A tyrosine in a loop beside a β-strand is the most distinctive residue of this site on the target, a prophage protein from Lactobacillaceae. The binder was a nanobody, numbered sequentially along its chain.

Target sequence: MYVKKKVEVNQLNFLVSEKVTSFTQTVDDTNYNVQTDGLGHKIIPAGTVYPTNDAKAIGVTYNEVDVTEGKQPVAVIQEGWLLGQHLPVAPSADAIKAMTTIHFKDIADLSTGTSGGQTGG

Starting nanobody: EVQLVESGGGLVQAGGFLRLSCELRGSTLSNVYIAWFRQAPGKEREFVAGMDENEFYTEFVKGRFTISRDNAKSTVYLQMSSLKPEDTAIYFCARDKDNKFSFNPGDFDYWGRGTQVTVSS

In silico complex, binder last:
Amino acid sequence: MYVKKKVEVNQLNFLVSEKVTSFTQTVDDTNYNVQTDGLGHKIIPAGTVYPTNDAKAIGVTYNEVDVTEGKQPVAVIQEGWLLGQHLPVAPSADAIKAMTTIHFKDIADLSTGTSGGQTGG
Amino acid sequence: EVQLVESGGGLVQAGGFLRLSCELRGSTLSNVYIAWFRQAPGKEREFVAGMDENEFYTEFVKGRFTISRDNAKSTVYLQMSSLKPEDTAIYFCARDKDNKFSFNPGDFDYWGRGTQVTVSS
């Protein structure tokens, strides 16, 4: 049976400017930042550094996505102005360096840099 | 009555350029999300690019296609460059009546008739 999924509009608190440029990518339940919600759904939150929070980073997810049933498309922001402290997992120093067209308005507050993130958080 | 009118398709050699236009009649572009889809023979419609205040692209057109709009003309453009034979398709513009971001053709209510793009080798 074919089931279509809609990407719902979310209020995004990490966008400094509403003008961002995003590219589609594929995610699934092997993503490092998968969260299980109260209904058992596997969710990748909006604002996830993609594909990993390190020097391989290419962008930040625009929308949350339910990957319970497997691979799903997601918009990945590659250009824009963001607040790194509002992301579910703070971007690492290596990720910030790799994402050259993403500008963090709060960059001074991110100078301590972190790699990895909170589990379950 | 809301209408979407595509134009600008045609036959072009590989490496060439085309600019597609999608005129929105019966409404303004204010707070409107317009998406371009394409459909090659024997294939499903697939997302190419979309726009509201943000720009969204499928990864396989990165660096080759640019979406833009002219609100005064109620027109959205798809500038296509470095065209390849695999870009050959009917290109459609579409709108969701609630202006929700989506990659899925089934989420769109208004469709243009399509414009043929043929890229010869």

All interfaces were computer models, and every effect on binding was predicted from them rather than measured. Each step was built on the working design, the best up to that point, and compared with it.

## Step 1: T58D and F101G

The binder's Thr58, in CDR2, grazed target Phe23 and Thr24, while Phe101, in CDR3, lay against target Asn63 and Ala75. Replacing them with aspartate and glycine was predicted to destabilize the complex greatly, and the pair was dropped. No reliable binding mode emerged. Losing the ring's packing was a plausible cause, though the new charge may have contributed.

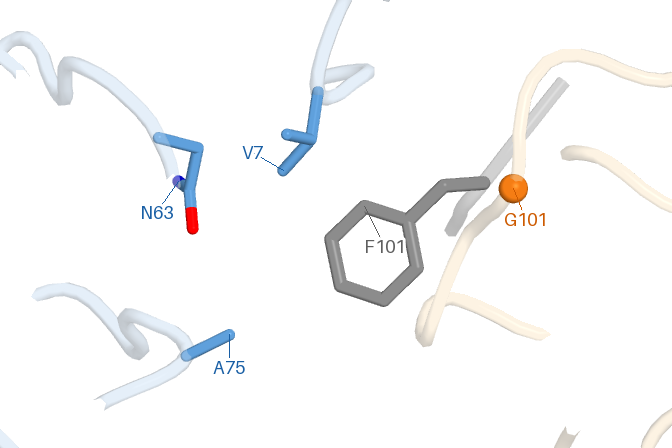
F101G overlaid on the earlier pose, with the old side chain gray, the new residue orange, and target Val7, Asn63 and Ala75 blue. In every panel, a dashed line is a polar contact in that particular model; the discussion ignores those that don't recur across predictions.

## Step 2: N54F

Asn54 in CDR2 touched target Val20 and hydrogen-bonded to its backbone and to target Tyr62. Phenylalanine brought a large predicted loss and was discarded. The model could not place this variant with confidence, perhaps because the ring was too bulky for the space.

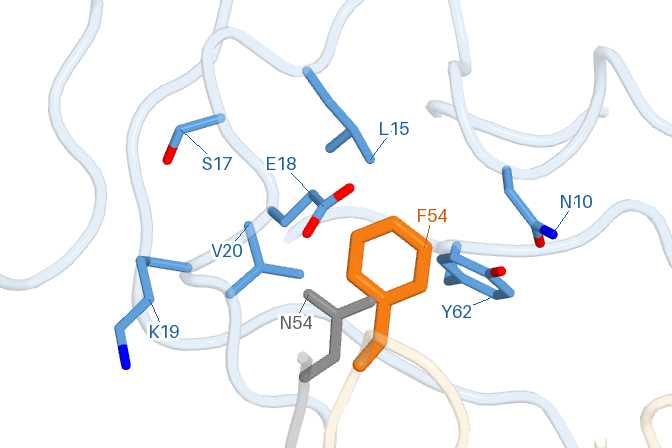
N54F near target Glu18, Lys19, Val20 and Tyr62.

## Step 3: N54R and D107I

Arginine replaced the same asparagine beside target Val20 and Tyr62, and isoleucine replaced CDR3's Asp107, which had no lasting target contact. The predicted loss was large, so neither was kept. The binding mode was uncertain. Arginine may have crowded the site, but its effect could not be separated from the isoleucine's.

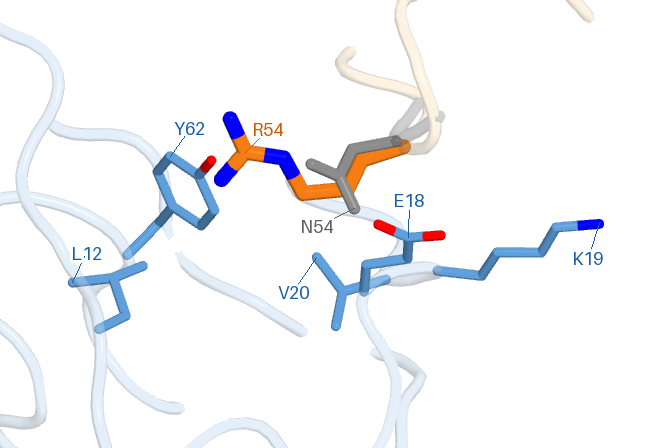
N54R overlaid on the earlier pose, near target Glu18, Val20 and Tyr62.

## Step 4: F56Y

Phe56 in CDR2 nestled against target Ser22, Tyr62 and Ala75. Tyrosine was predicted to destabilize the complex severely and was rejected. No dependable pose was found. The only addition was a hydroxyl, suggesting that this spot lacked room or a partner for a polar tip.

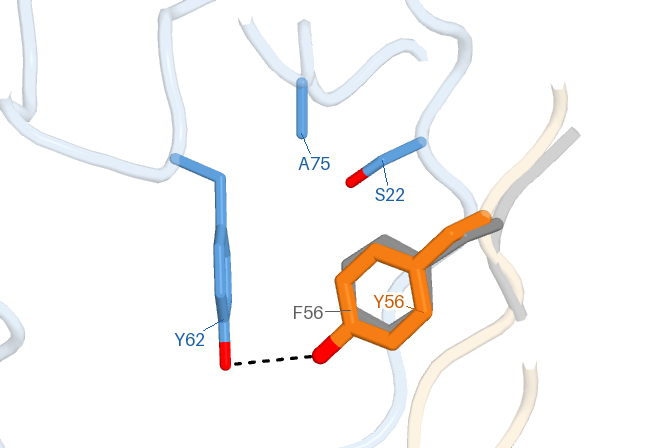
F56Y beside target Ser22, Tyr62 and Ala75.

## Step 5: T58Q

The binder's Thr58, only brushing target Phe23 and Thr24, became glutamine. This gave a predicted gain and entered the working design. Gln58 rested against target Thr24, and the binder's Asn54 picked up contact with target Glu18. The longer, neutral side chain probably reached the strand more fully.

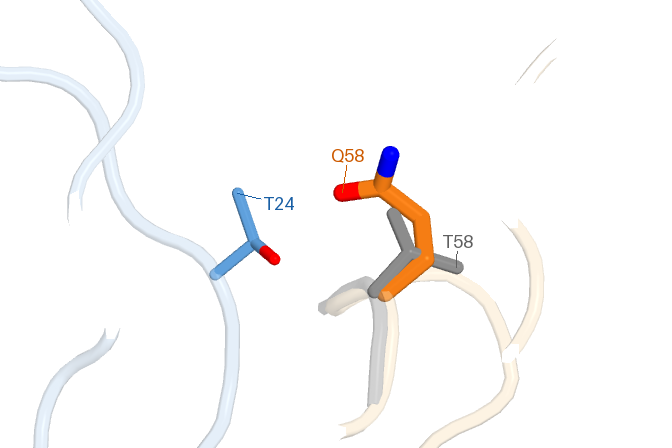
T58Q beside target Thr24.

## Step 6: D107P

The binder's Asp107, which made no consistent contact with the target, became proline. A large predicted loss ruled the substitution out. Proline made no steady contact either, but the binder shifted and its Phe101 left target Ala75. Proline restricts the backbone, so it may have reshaped CDR3.

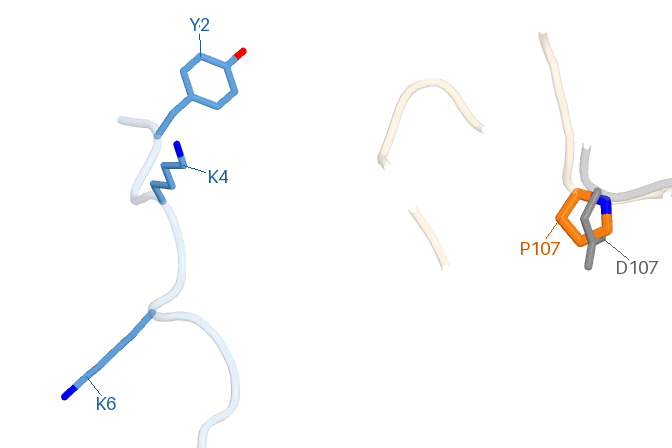
D107P with target Tyr2, Lys4 and Lys6.

## Step 7: N54F

Phenylalanine was tried at binder position 54 with Gln58 present. Here Asn54 hydrogen-bonded to target Tyr62 and to the backbone of Glu18, Lys19 and Val20. The substitution was again predicted to destabilize the complex greatly and was set aside. The pose was once more unresolved, consistent with too little room for a ring.

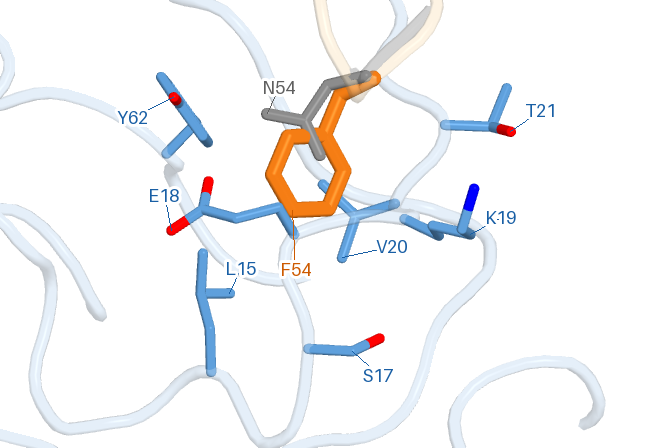
N54F overlaid on the earlier pose, near target Glu18, Lys19, Val20 and Tyr62.

## Step 8: I34V and E55Y

Ile34 in CDR1, without a regular target contact, became valine. Glu55 in CDR2, which touched target Thr21 and paired backbone to backbone with Val20 and Ser22, became tyrosine. Together they were predicted to stabilize the complex, and both were carried forward. Tyr55 made the same contacts and Val34 stayed off the interface, so the contacts did not explain the gain. The ring may have covered target Thr21 better, but neither substitution was tested alone.

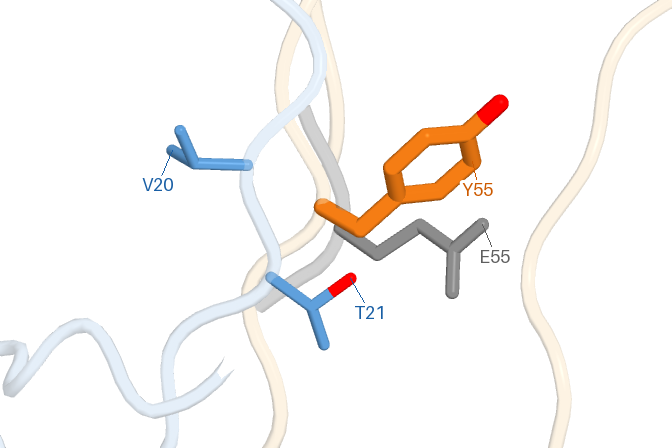
E55Y beside target Val20 and Thr21.

## Step 9: F56I and F101Q

The binder's Phe56 met target Ser22, Tyr62 and Ala75, and its Phe101 met Tyr62, Asn63 and Ala75. Changing them to isoleucine and glutamine produced a large predicted loss, and the working design stood. No credible pose remained. Removing both rings probably stripped the cover from this shared patch, though their separate contributions were unknown.

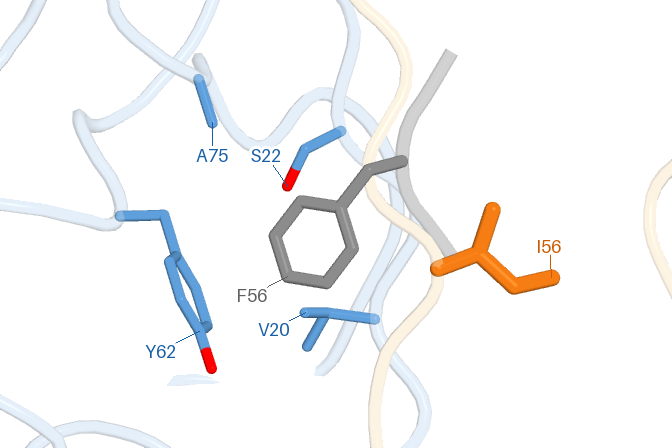
F56I overlaid on the earlier pose, near target Ser22, Tyr62 and Ala75.

## Step 10: N54G

The binder's Asn54, then hydrogen-bonded to target Tyr62 and the backbone of Glu18 and Val20, was reduced to glycine. The result was a predicted gain, and Gly54 joined the working design. It only skimmed target Glu18, Lys19 and Val20. Around target Thr24, the binder's Tyr57 gained a hydrogen bond involving the backbone, while Gln58 and Glu59 lost hydrogen bonds and Phe47 lost contact. Glycine's small size and flexibility may have let CDR2 settle against the strand, outweighing the lost bonds.

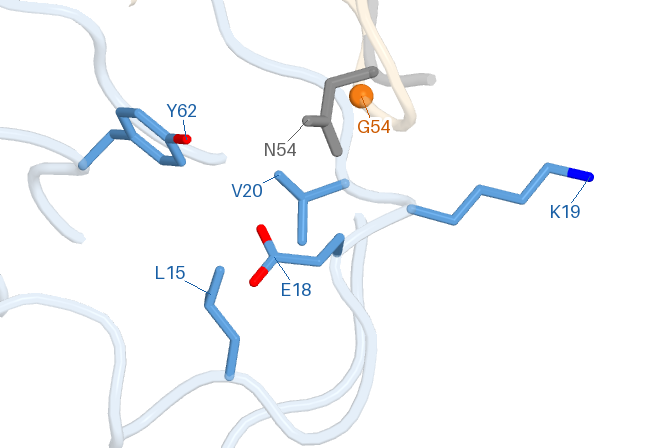
N54G near target Glu18, Lys19, Val20 and Tyr62.

## Step 11: E53K and G54Y

Glu53 in CDR2, which leaned on target Glu18, became lysine, and Gly54, lightly touching target Glu18 to Val20, became tyrosine. The pair was predicted to destabilize the complex sharply and was not retained. Its placement was unreliable. Lysine might have been expected to suit the nearby glutamate, but any benefit could have been masked by another bulky residue at position 54.

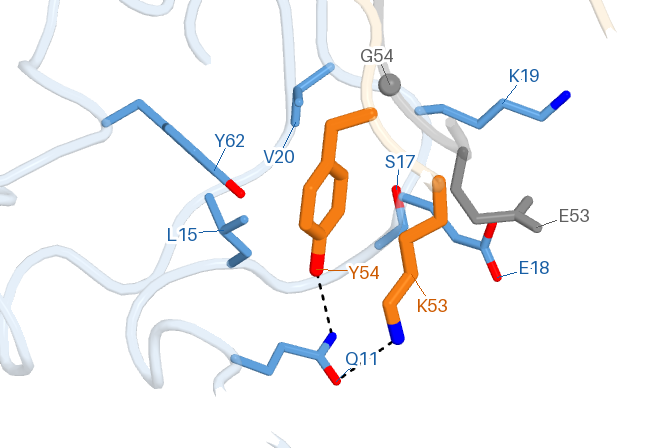
G54Y and E53K near target Glu18, Lys19, Val20 and Tyr62.

## Step 12: Y57S

Tyr57 in CDR2 lay across target Thr21 and Phe23 and shared backbone hydrogen bonds with Ser22 and Thr24. Serine caused a large predicted loss and was abandoned. No convincing pose was obtained. Serine can make the same backbone bonds, so the ring's packing probably helped hold the strands together.

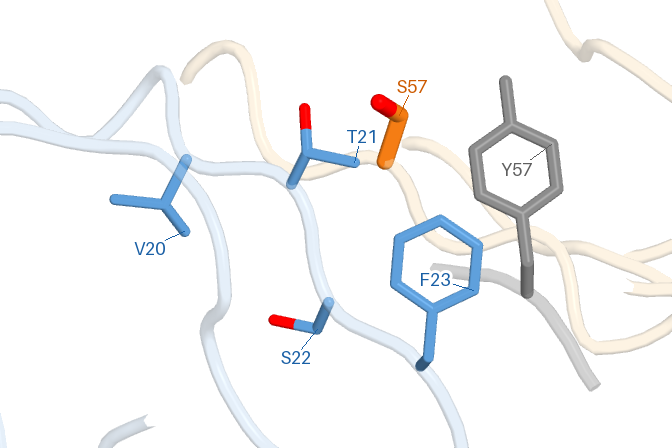
Y57S overlaid on the earlier pose, near target Thr21, Ser22 and Phe23.

## Step 13: Y55F and F103Y

The binder's Tyr55, against target Thr21 and backbone-paired with Val20 and Ser22, became phenylalanine. Phe103 in CDR3, seated among target Thr24, Pro73, Val74 and Ala75, became tyrosine. The predicted loss was large, and both were dropped. Phe55 preserved the contacts at its position, but Tyr103 retained only Pro73. The binder moved, and its framework Lys62 lost target Phe23 and Gln78. This pointed to a hydroxyl fitting poorly in a mostly nonpolar patch, although F103Y was not isolated.

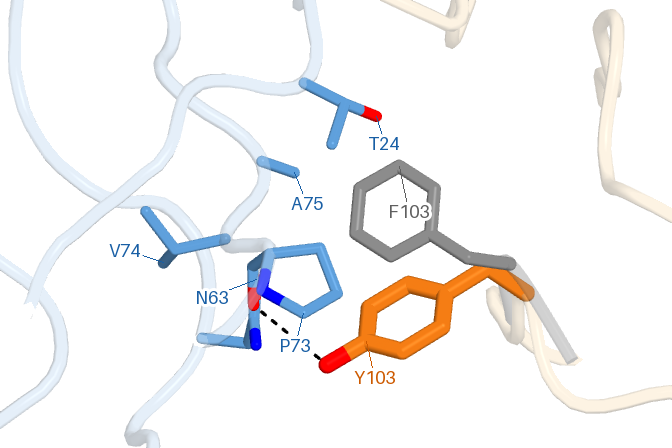
F103Y beside target Thr24, Pro73, Val74 and Ala75.

## Step 14: G106S

Gly106 in CDR3, with no persistent target contact, became serine. Predicted stability was essentially unchanged, and the working design kept glycine. Serine did not engage the target either, which probably explained why it mattered so little.

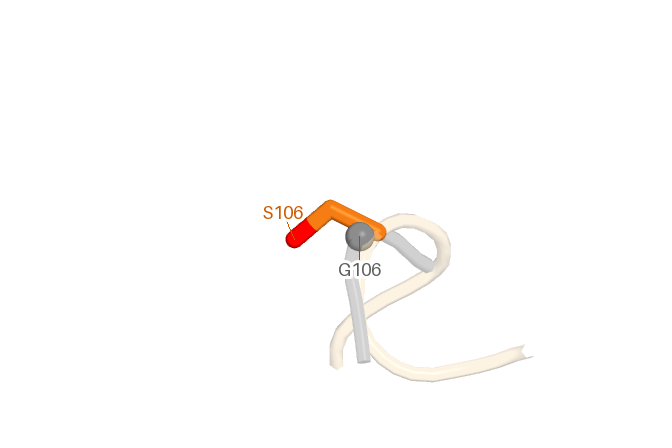
G106S, with no target residue close enough to be drawn.

## Step 15: Q58T and F103L

The binder's Gln58, against target Thr24, reverted to threonine, while Phe103, touching target Thr24 and Pro73 to Ala75, became leucine. This was predicted to destabilize the complex greatly, and neither was adopted. The model found no trustworthy arrangement. Threonine had supported a pose in the starting design, so leucine's smaller surface was the likelier cause, though both may have contributed.

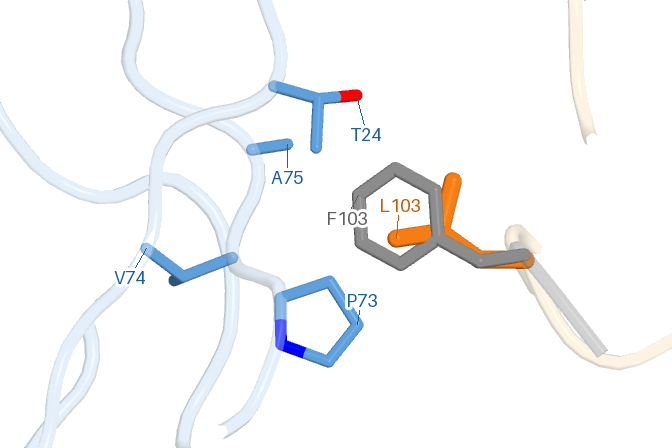
F103L overlaid on the earlier pose, near target Thr24, Pro73, Val74 and Ala75.

## The resulting design

The best design came from step 10 and carried I34V, N54G, E55Y and T58Q. It showed a large predicted gain over the start, with a confidently modelled interface.

Final nanobody: EVQLVESGGGLVQAGGFLRLSCELRGSTLSNVYVAWFRQAPGKEREFVAGMDEGYFYQEFVKGRFTISRDNAKSTVYLQMSSLKPEDTAIYFCARDKDNKFSFNPGDFDYWGRGTQVTVSS

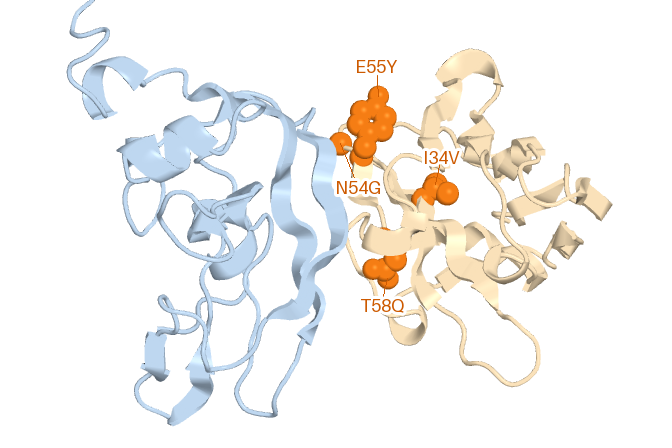
The whole final complex, with the target pale blue, the binder pale orange and side chains that differ from the start as orange spheres.

## What the target wants

The predictions favored a binder whose residues 55 and 57 paired backbone to backbone with the target strand at Val20, Ser22 and Thr24, with the Tyr57 ring covering Thr21 and Phe23. They preferred glycine at binder position 54, glutamine at 58 and, in combination with Val34, tyrosine at 55.

Phenylalanines at binder positions 56, 101 and 103 covered the surface around target Tyr62 and Pro73 to Ala75, and every variant replacing one fared much worse, though only position 56 was tested alone. Around this core, the binder's Glu59 and Lys62 hydrogen-bonded to target Gln25 and Gln78, and its Lys100 formed a salt bridge with target Glu8, all untested by substitution.

In the binder, the predictions argued against bulk at 54, a hydroxyl on the ring at 56 and probably 103, loss of the ring at 57, and proline at 107.